Client: My nanobody covers a largely helical surface of ClpS, the ATP-dependent Clp protease adapter protein from Cyanophyceae.

The target is: MATETVTRPETIRKIAPRYRVLLHNDDYNSMEYVVQTLMQVVNGLTQPQAVDIMMAAHASGCALVITCVQEHAEFYCEGLQSKGLTSTIEPES

The starting binder is: EVQLVESGGGLVKPGGSLRLSCAASGRSIIDYLMAWFRQAPGKEREFVSAISLSLATYYADSVKGRFTISRDNAKNSLYLQMNSLRAEDTAVYYCAAYLFVLENNIITFTEYWGQGTLVTVSS

The two are predicted to dock like this:
């Protein structure tokens, strides 16, 4: 039961790396479906944000959905993929 | 319900300019995603440009740097300034309006289209 206590000094912080979740254009899904799916999978997106993301992907081929820690980015990417959208992640920097 | 009427099309020489207008009636366009599409003879309708509710603008690669989309909410109108026109810009240009509504966790949208205005770019 006794465990070694590893004290993290208050002056040292580890910053989890952040990833960008990207949406890629596709010719199969309607504008309505893309907007609905973005809001369902990425709960924090507002309707205007989701519309802008959809339009950016359509116009430029690719759009940033959200930047977050890797576990969340993988969750969002897999969620979008599971609903038929083309999504990838990449390190923020 | 919104109705859209395009105008400003015509015949122009390569390198010339035209300004298209889309007058909206029935409802204010302030809450709509507004867009221009075009259709050349024998081709599918293609995206040209859009301006969102947040006033972000989007352009197809083929028109970037040459076309400018804008809106005038006071006149309930959408515009497309077309410069450095090329033969491949010849098409019927359509104004479109999209309203996205969130109800019961479901997004639906209604799309409205104008009748189109013909732009011919020819020597």
């Amino acid at each position: 039961m006794a465990t070694e206590t590893v004290t993290r000094p208050e002056t040292i912080r580890k910053i989890a790396p952040r990833y960008r979740v990207l949406l890629h254009n596709d010719d199969y899904n309607s504008m309505e479906y893309v907007v609905q799916t973005l809001m369902q999978v990425v709960n924090g997106l507002t309707q205007p944000q989701a519309v802008d993301i959809m339009m950016a992907a359509h116009a430029s081929g690719c759009a940033l959905v959200i930047t977050c820690v890797q576990e969340h980015a993988e969750f969002y990417c897999e969620g979008l993929q599971s609903k038929g959208l083309t999504s990838t992640i990449e390190p923020e920097s | 319900e919104v109705q859209l009427v395009e105008s400003g099309g015509g015949l122009v020489k390569p390198g010339g300019s035209l300004r298209l207008s889309c007058a909206a009636s029935g409802r204010s366009i302030i809450d709509y995603l507004m867009a221009w599409f075009r259709q050349a003879p024998g081709k599918e309708r293609e995206f040209v440009s859009a301006i969102s509710l947040s006033l972000a603008t989007y352009y197809a690669d083929s028109v970037k740097g040459r076309f400018t989309i804008s809106r005038d909410n006071a006149k309930n109108s959408l515009y497309l300034q077309m410069n450095s026109l090329r033969a491949e810009d010849t098409a019927v240009y359509y104004c479109a309006a999209y309203l996205f509504v969130l109800e019961n966790n479901i997004i639906t949208f209604t799309e409205y289209w104008g009748q189109g205005t013909l732009v011919t770019v020819s020597s």

Consultant: That surface mixes greasy and polar side chains. However plausible, all structures and outcomes here are computed, not measured. Numbering runs sequentially along each chain, without an antibody scheme.

Client: What does binder Phe109 to His do in CDR3?

Consultant: Phe109 rests against target Glu32. The modelled interface deteriorates, and no reliable pose emerges. Histidine may be too polar here. The start remains the parent sequence, our running best.

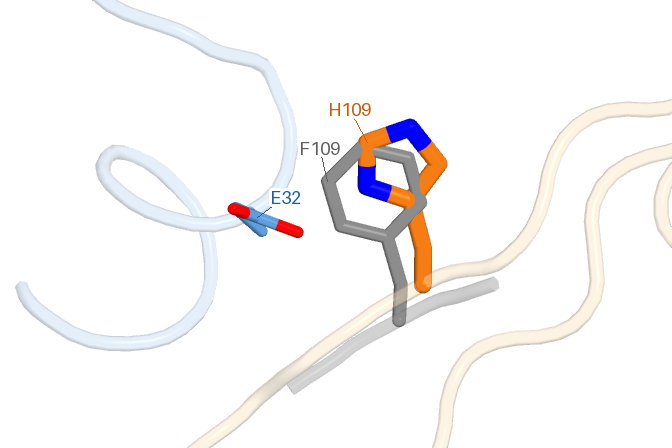
Phe109 to His beside target Glu32, with the old side chain gray, the new orange and target residues blue. Only one of the repeated predictions is pictured each time, with dashes for its possible hydrogen bonds; the text goes by what most predictions agree on, which may be fewer bonds.

Client: And Ser54 to Thr with Tyr58 to Phe, in CDR2?

Consultant: Both original residues hydrogen-bond to target Asp52, and Tyr58 also touches target Met55, Ala56 and Ala59. The pair is predicted to be beneficial and enters the parent sequence. Thr54 keeps its bond, Phe58 lies against target Asp52, Met55 and Ala56, and binder Leu53 reaches target Pro48. The tyrosine hydroxyl seems dispensable, but neither edit can be credited alone.

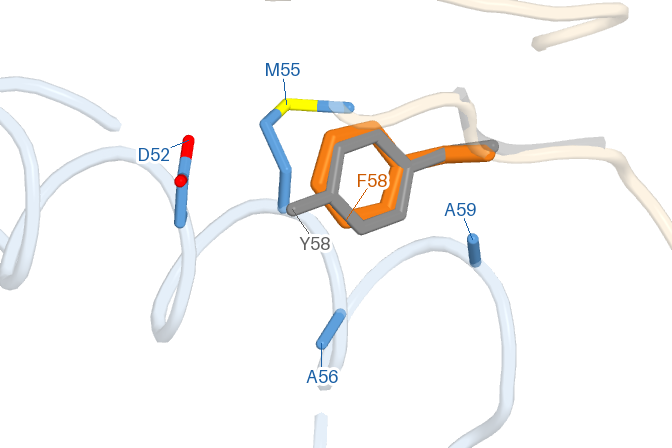
Tyr58 to Phe with target Asp52, Met55, Ala56 and Ala59.

Client: What about Ser52 to Tyr, in the same loop?

Consultant: Binder Ser52 hydrogen-bonds to target Asp52. This variant is expected to be a much weaker binder. It has no dependable pose, perhaps because the ring cannot fit.

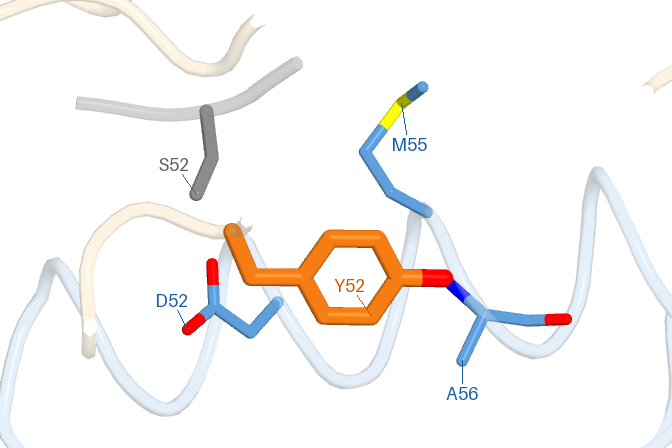
Ser52 to Tyr near target Asp52, Met55 and Ala56.

Client: Suppose a round combines Phe58 to Leu with Ile107 to Trp?

Consultant: Phe58 covers target Asp52, Met55 and Ala56, while Ile107 in CDR3 meets target Val35, Gln36, Met39 and Gln47. The modelled interface deteriorates sharply, leaving the placement uncertain. Tryptophan may crowd its site, or leucine underfill the other; this round cannot separate them.

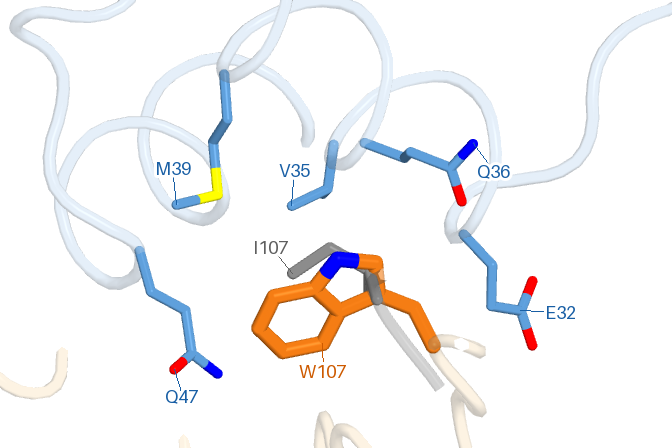
Ile107 to Trp among target Glu32, Val35, Gln36, Met39 and Gln47.

Client: How does Tyr98 to Asp fare?

Consultant: This CDR3 tyrosine leans on target Met31. The edit is predicted to be strongly deleterious. No trustworthy pose results; a short, charged side chain probably makes a poor partner for methionine.

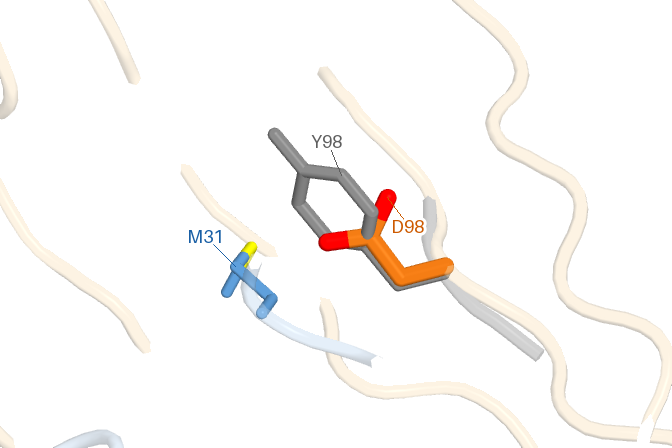
Tyr98 to Asp, overlaid on the earlier pose, beside target Met31.

Client: And Ile107 to Leu?

Consultant: Besides its packing, Ile107 makes a backbone hydrogen bond to target Gln36. The edit is predicted to be neutral, so the parent sequence stands. Leucine touches target Glu32, Val35 and Gln36, and its similar size and greasiness apparently suffice.

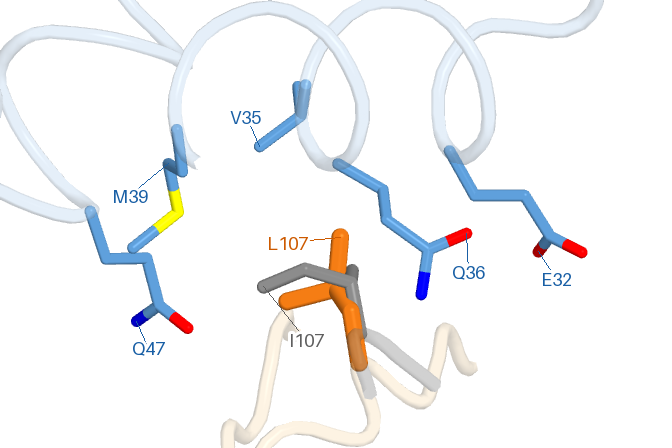
Ile107 to Leu among target Glu32, Val35, Gln36, Met39 and Gln47.

Client: What of Phe100 to Met, also in CDR3?

Consultant: The ring spans target Met31, Glu32, Val35, Gln47 and Val51. The modelled interface holds about level, and Phe100 stays. Methionine retains only Gln47 and Val51, but binder Phe109 gains contact with target Val35 and a backbone bond to Glu32, possibly compensating.

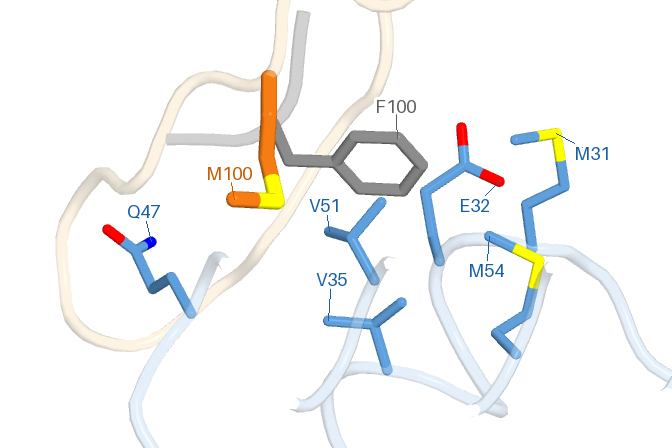
Phe100 to Met with target Met31, Glu32, Val35, Gln47, Val51 and Met54.

Client: In CDR1, what happens with Leu33 to Gly?

Consultant: Leu33 touches target Met55. A weaker binder is expected. Glycine makes no lasting contact, and losing that nonpolar cover, or loosening the loop, likely outweighs contacts gained in CDR3.

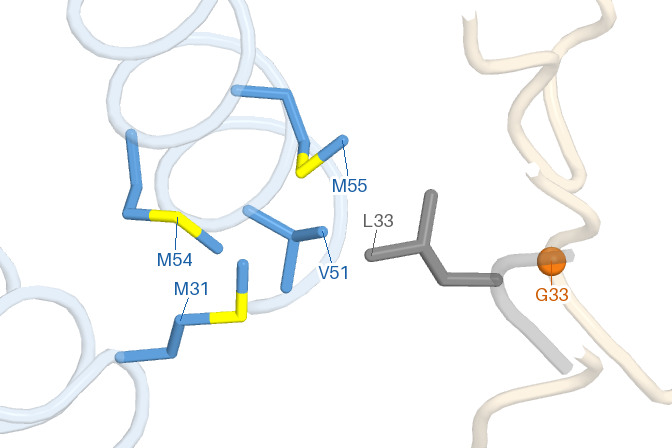
Leu33 to Gly near target Met31, Val51, Met54 and Met55.

Client: And Leu53 to Val, in CDR2?

Consultant: Leu53 sits against target Pro48. The modelled interface improves greatly, and Val53 joins the parent sequence. It touches the same proline, so contacts alone do not explain the gain. Its compact, branched shape might steady the loop.

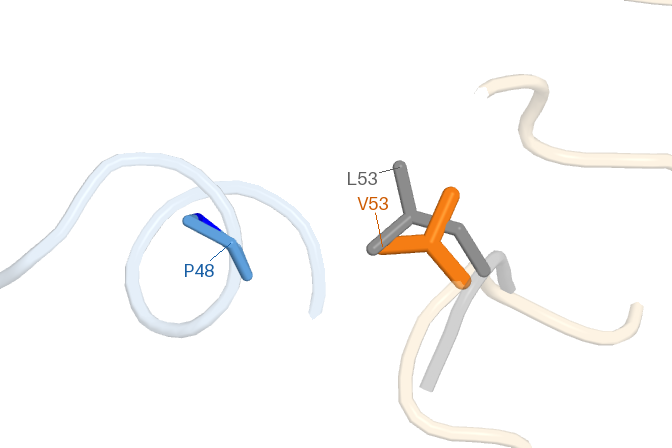
Leu53 to Val beside target Pro48.

Client: Next door, what about Ser52 to Trp?

Consultant: The serine still bonds to target Asp52. Replacing it is predicted to be highly deleterious. As with tyrosine, the binder finds no convincing position, suggesting that this site needs a small hydrogen-bond donor.

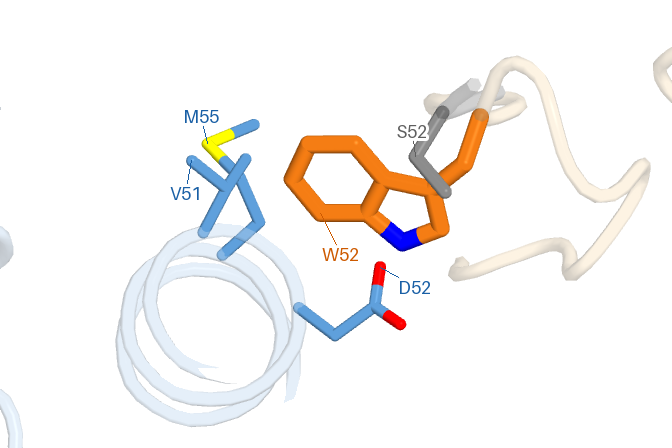
Ser52 to Trp near target Val51, Asp52 and Met55.

Client: How about Phe109 to Leu?

Consultant: Phe109 now contacts target Met31 and Glu32. The variant is expected to be a stronger binder and becomes the parent sequence. Leucine keeps both partners. It may fit more comfortably than a ring while, unlike histidine, staying nonpolar.

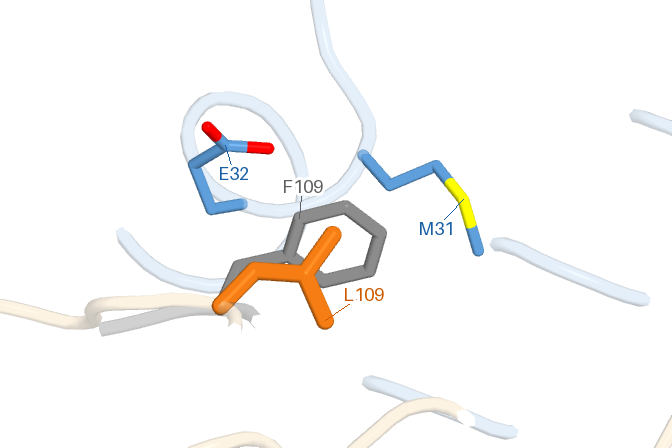
Phe109 to Leu with target Met31 and Glu32.

Client: What does Ile107 to Glu bring?

Consultant: Ile107 now nestles among target Glu32, Val35, Gln36, Met39 and Gln47. The modelled interface deteriorates markedly. Glutamate keeps all but Met39 and hydrogen-bonds to Gln47, yet binder Phe100 and Leu102 lose their backbone bonds to that glutamine. Those losses, and burying charge near Glu32, are plausible costs.

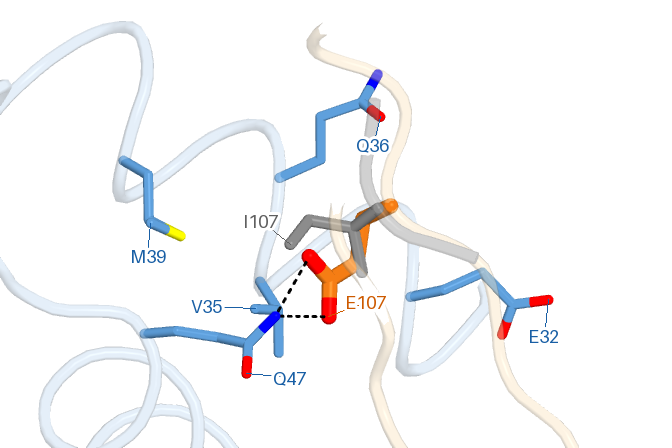
Ile107 to Glu among target Glu32, Val35, Gln36, Met39 and Gln47.

Client: And Phe100 to Tyr?

Consultant: Phe100 currently meets target Met31, Val35, Gln47, Val51 and Met54. The edit is predicted to be deleterious. Tyrosine keeps all except Met54. Since methionine is tolerated, the likely trouble is a hydroxyl in mostly greasy surroundings.

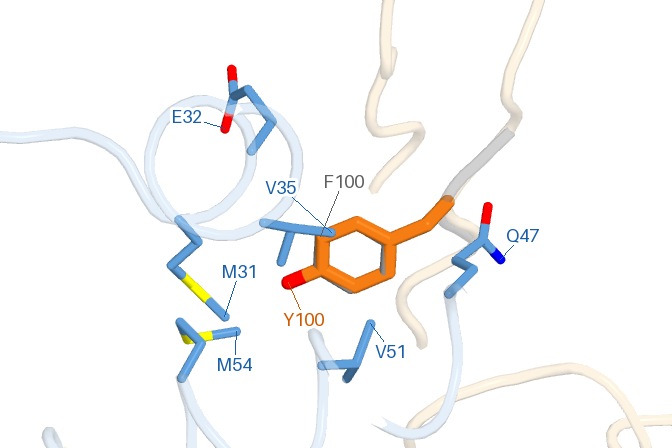
Phe100 to Tyr with target Met31, Glu32, Val35, Gln47, Val51 and Met54.

Client: What about Ile106 to Lys?

Consultant: This CDR3 residue only grazes target Gln36. The edit is predicted to be neutral and is not carried forward. Lysine is equally peripheral, which probably explains the tolerance. Elsewhere, binder Lys64 gains a hydrogen bond to target Ser60, while binder Leu102 loses its bond to target Gln47.

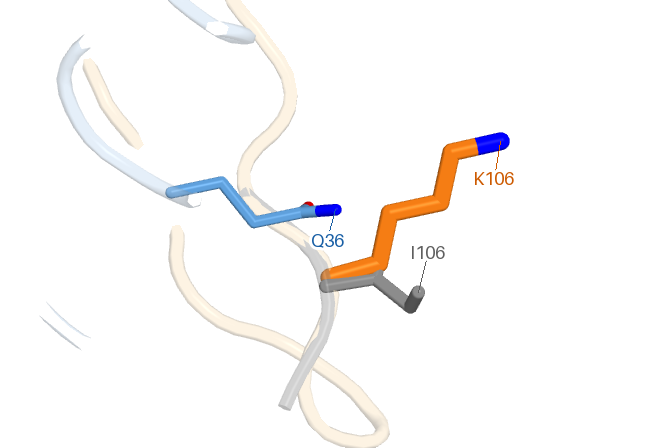
Ile106 to Lys beside target Gln36.

Client: How does Ser52 to Met compare?

Consultant: Again the serine's partner is target Asp52. A far weaker binder is expected. Methionine presses against target Val51, Asp52 and Met55 without the hydrogen bond, and binder Val53 leaves target Pro48. Added packing seemingly cannot replace a small polar anchor.

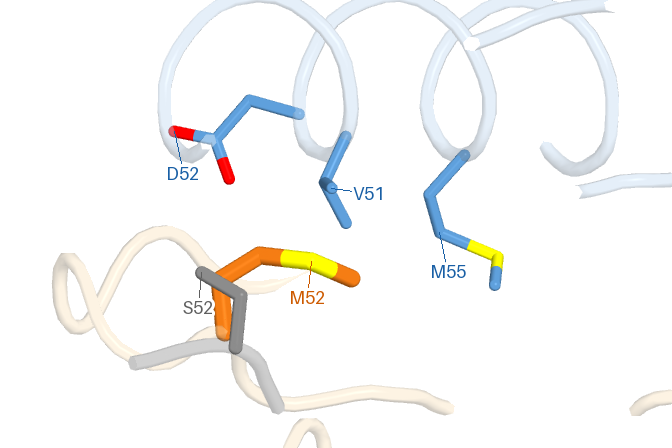
Ser52 to Met near target Val51, Asp52 and Met55.

Client: And Ile107 to Asp?

Consultant: Isoleucine occupies the patch around target Val35, Gln36 and Met39. The modelled interface deteriorates severely. The binder shifts, with Asp107 touching target Cys68 and bonding to the backbone of target Val69, while the Pro48 contact and backbone bonds to Gln47 vanish. As with glutamate, the original patch appears to disfavor negative charge.

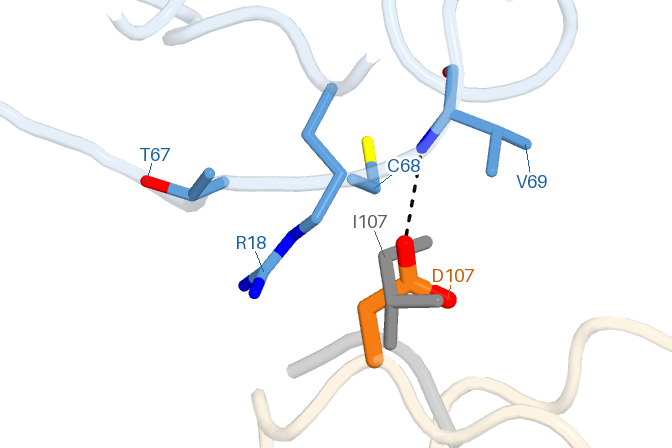
Ile107 to Asp, with the old binder overlaid on the new pose, near target Arg18, Thr67, Cys68 and Val69.

Client: Which design comes out best overall?

Consultant: The one carrying Leu53 to Val, Ser54 to Thr, Tyr58 to Phe and Phe109 to Leu. Its interface is confidently modelled, and it is expected to be a much stronger binder than the start.

Its sequence is: EVQLVESGGGLVKPGGSLRLSCAASGRSIIDYLMAWFRQAPGKEREFVSAISVTLATFYADSVKGRFTISRDNAKNSLYLQMNSLRAEDTAVYYCAAYLFVLENNIITLTEYWGQGTLVTVSS

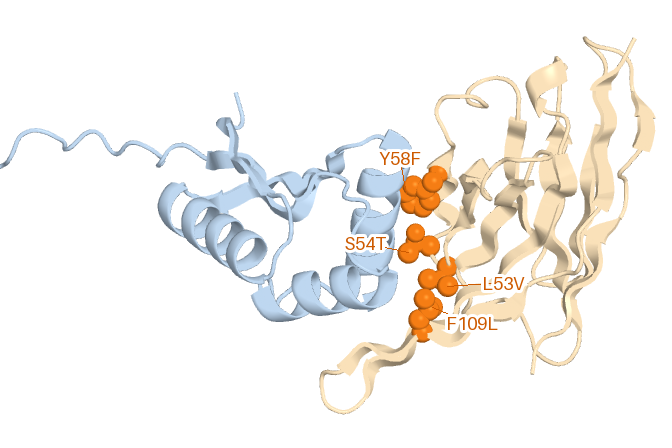
The final complex, with the target pale blue, the binder pale orange and side chains differing from the start as orange spheres.

Client: So what does this target want from a binder?

Consultant: The predictions favor nonpolar packing around a few hydrogen bonds. In CDR2, that means small hydroxyl residues, Ser52 and Thr54, facing target Asp52, and compact Val53 against target Pro48. Binder Phe58, Leu33 and framework Phe47 cover target Met55.

In CDR3, they favor Tyr98 and Leu109 against target Met31, phenylalanine or methionine at 100, and isoleucine or leucine at 107, with backbone bonds to target Gln36 and Gln47. On the binder, they argue against bulk at 52, acids at 98 or 107, glycine at 33, tyrosine at 100 and histidine at 109.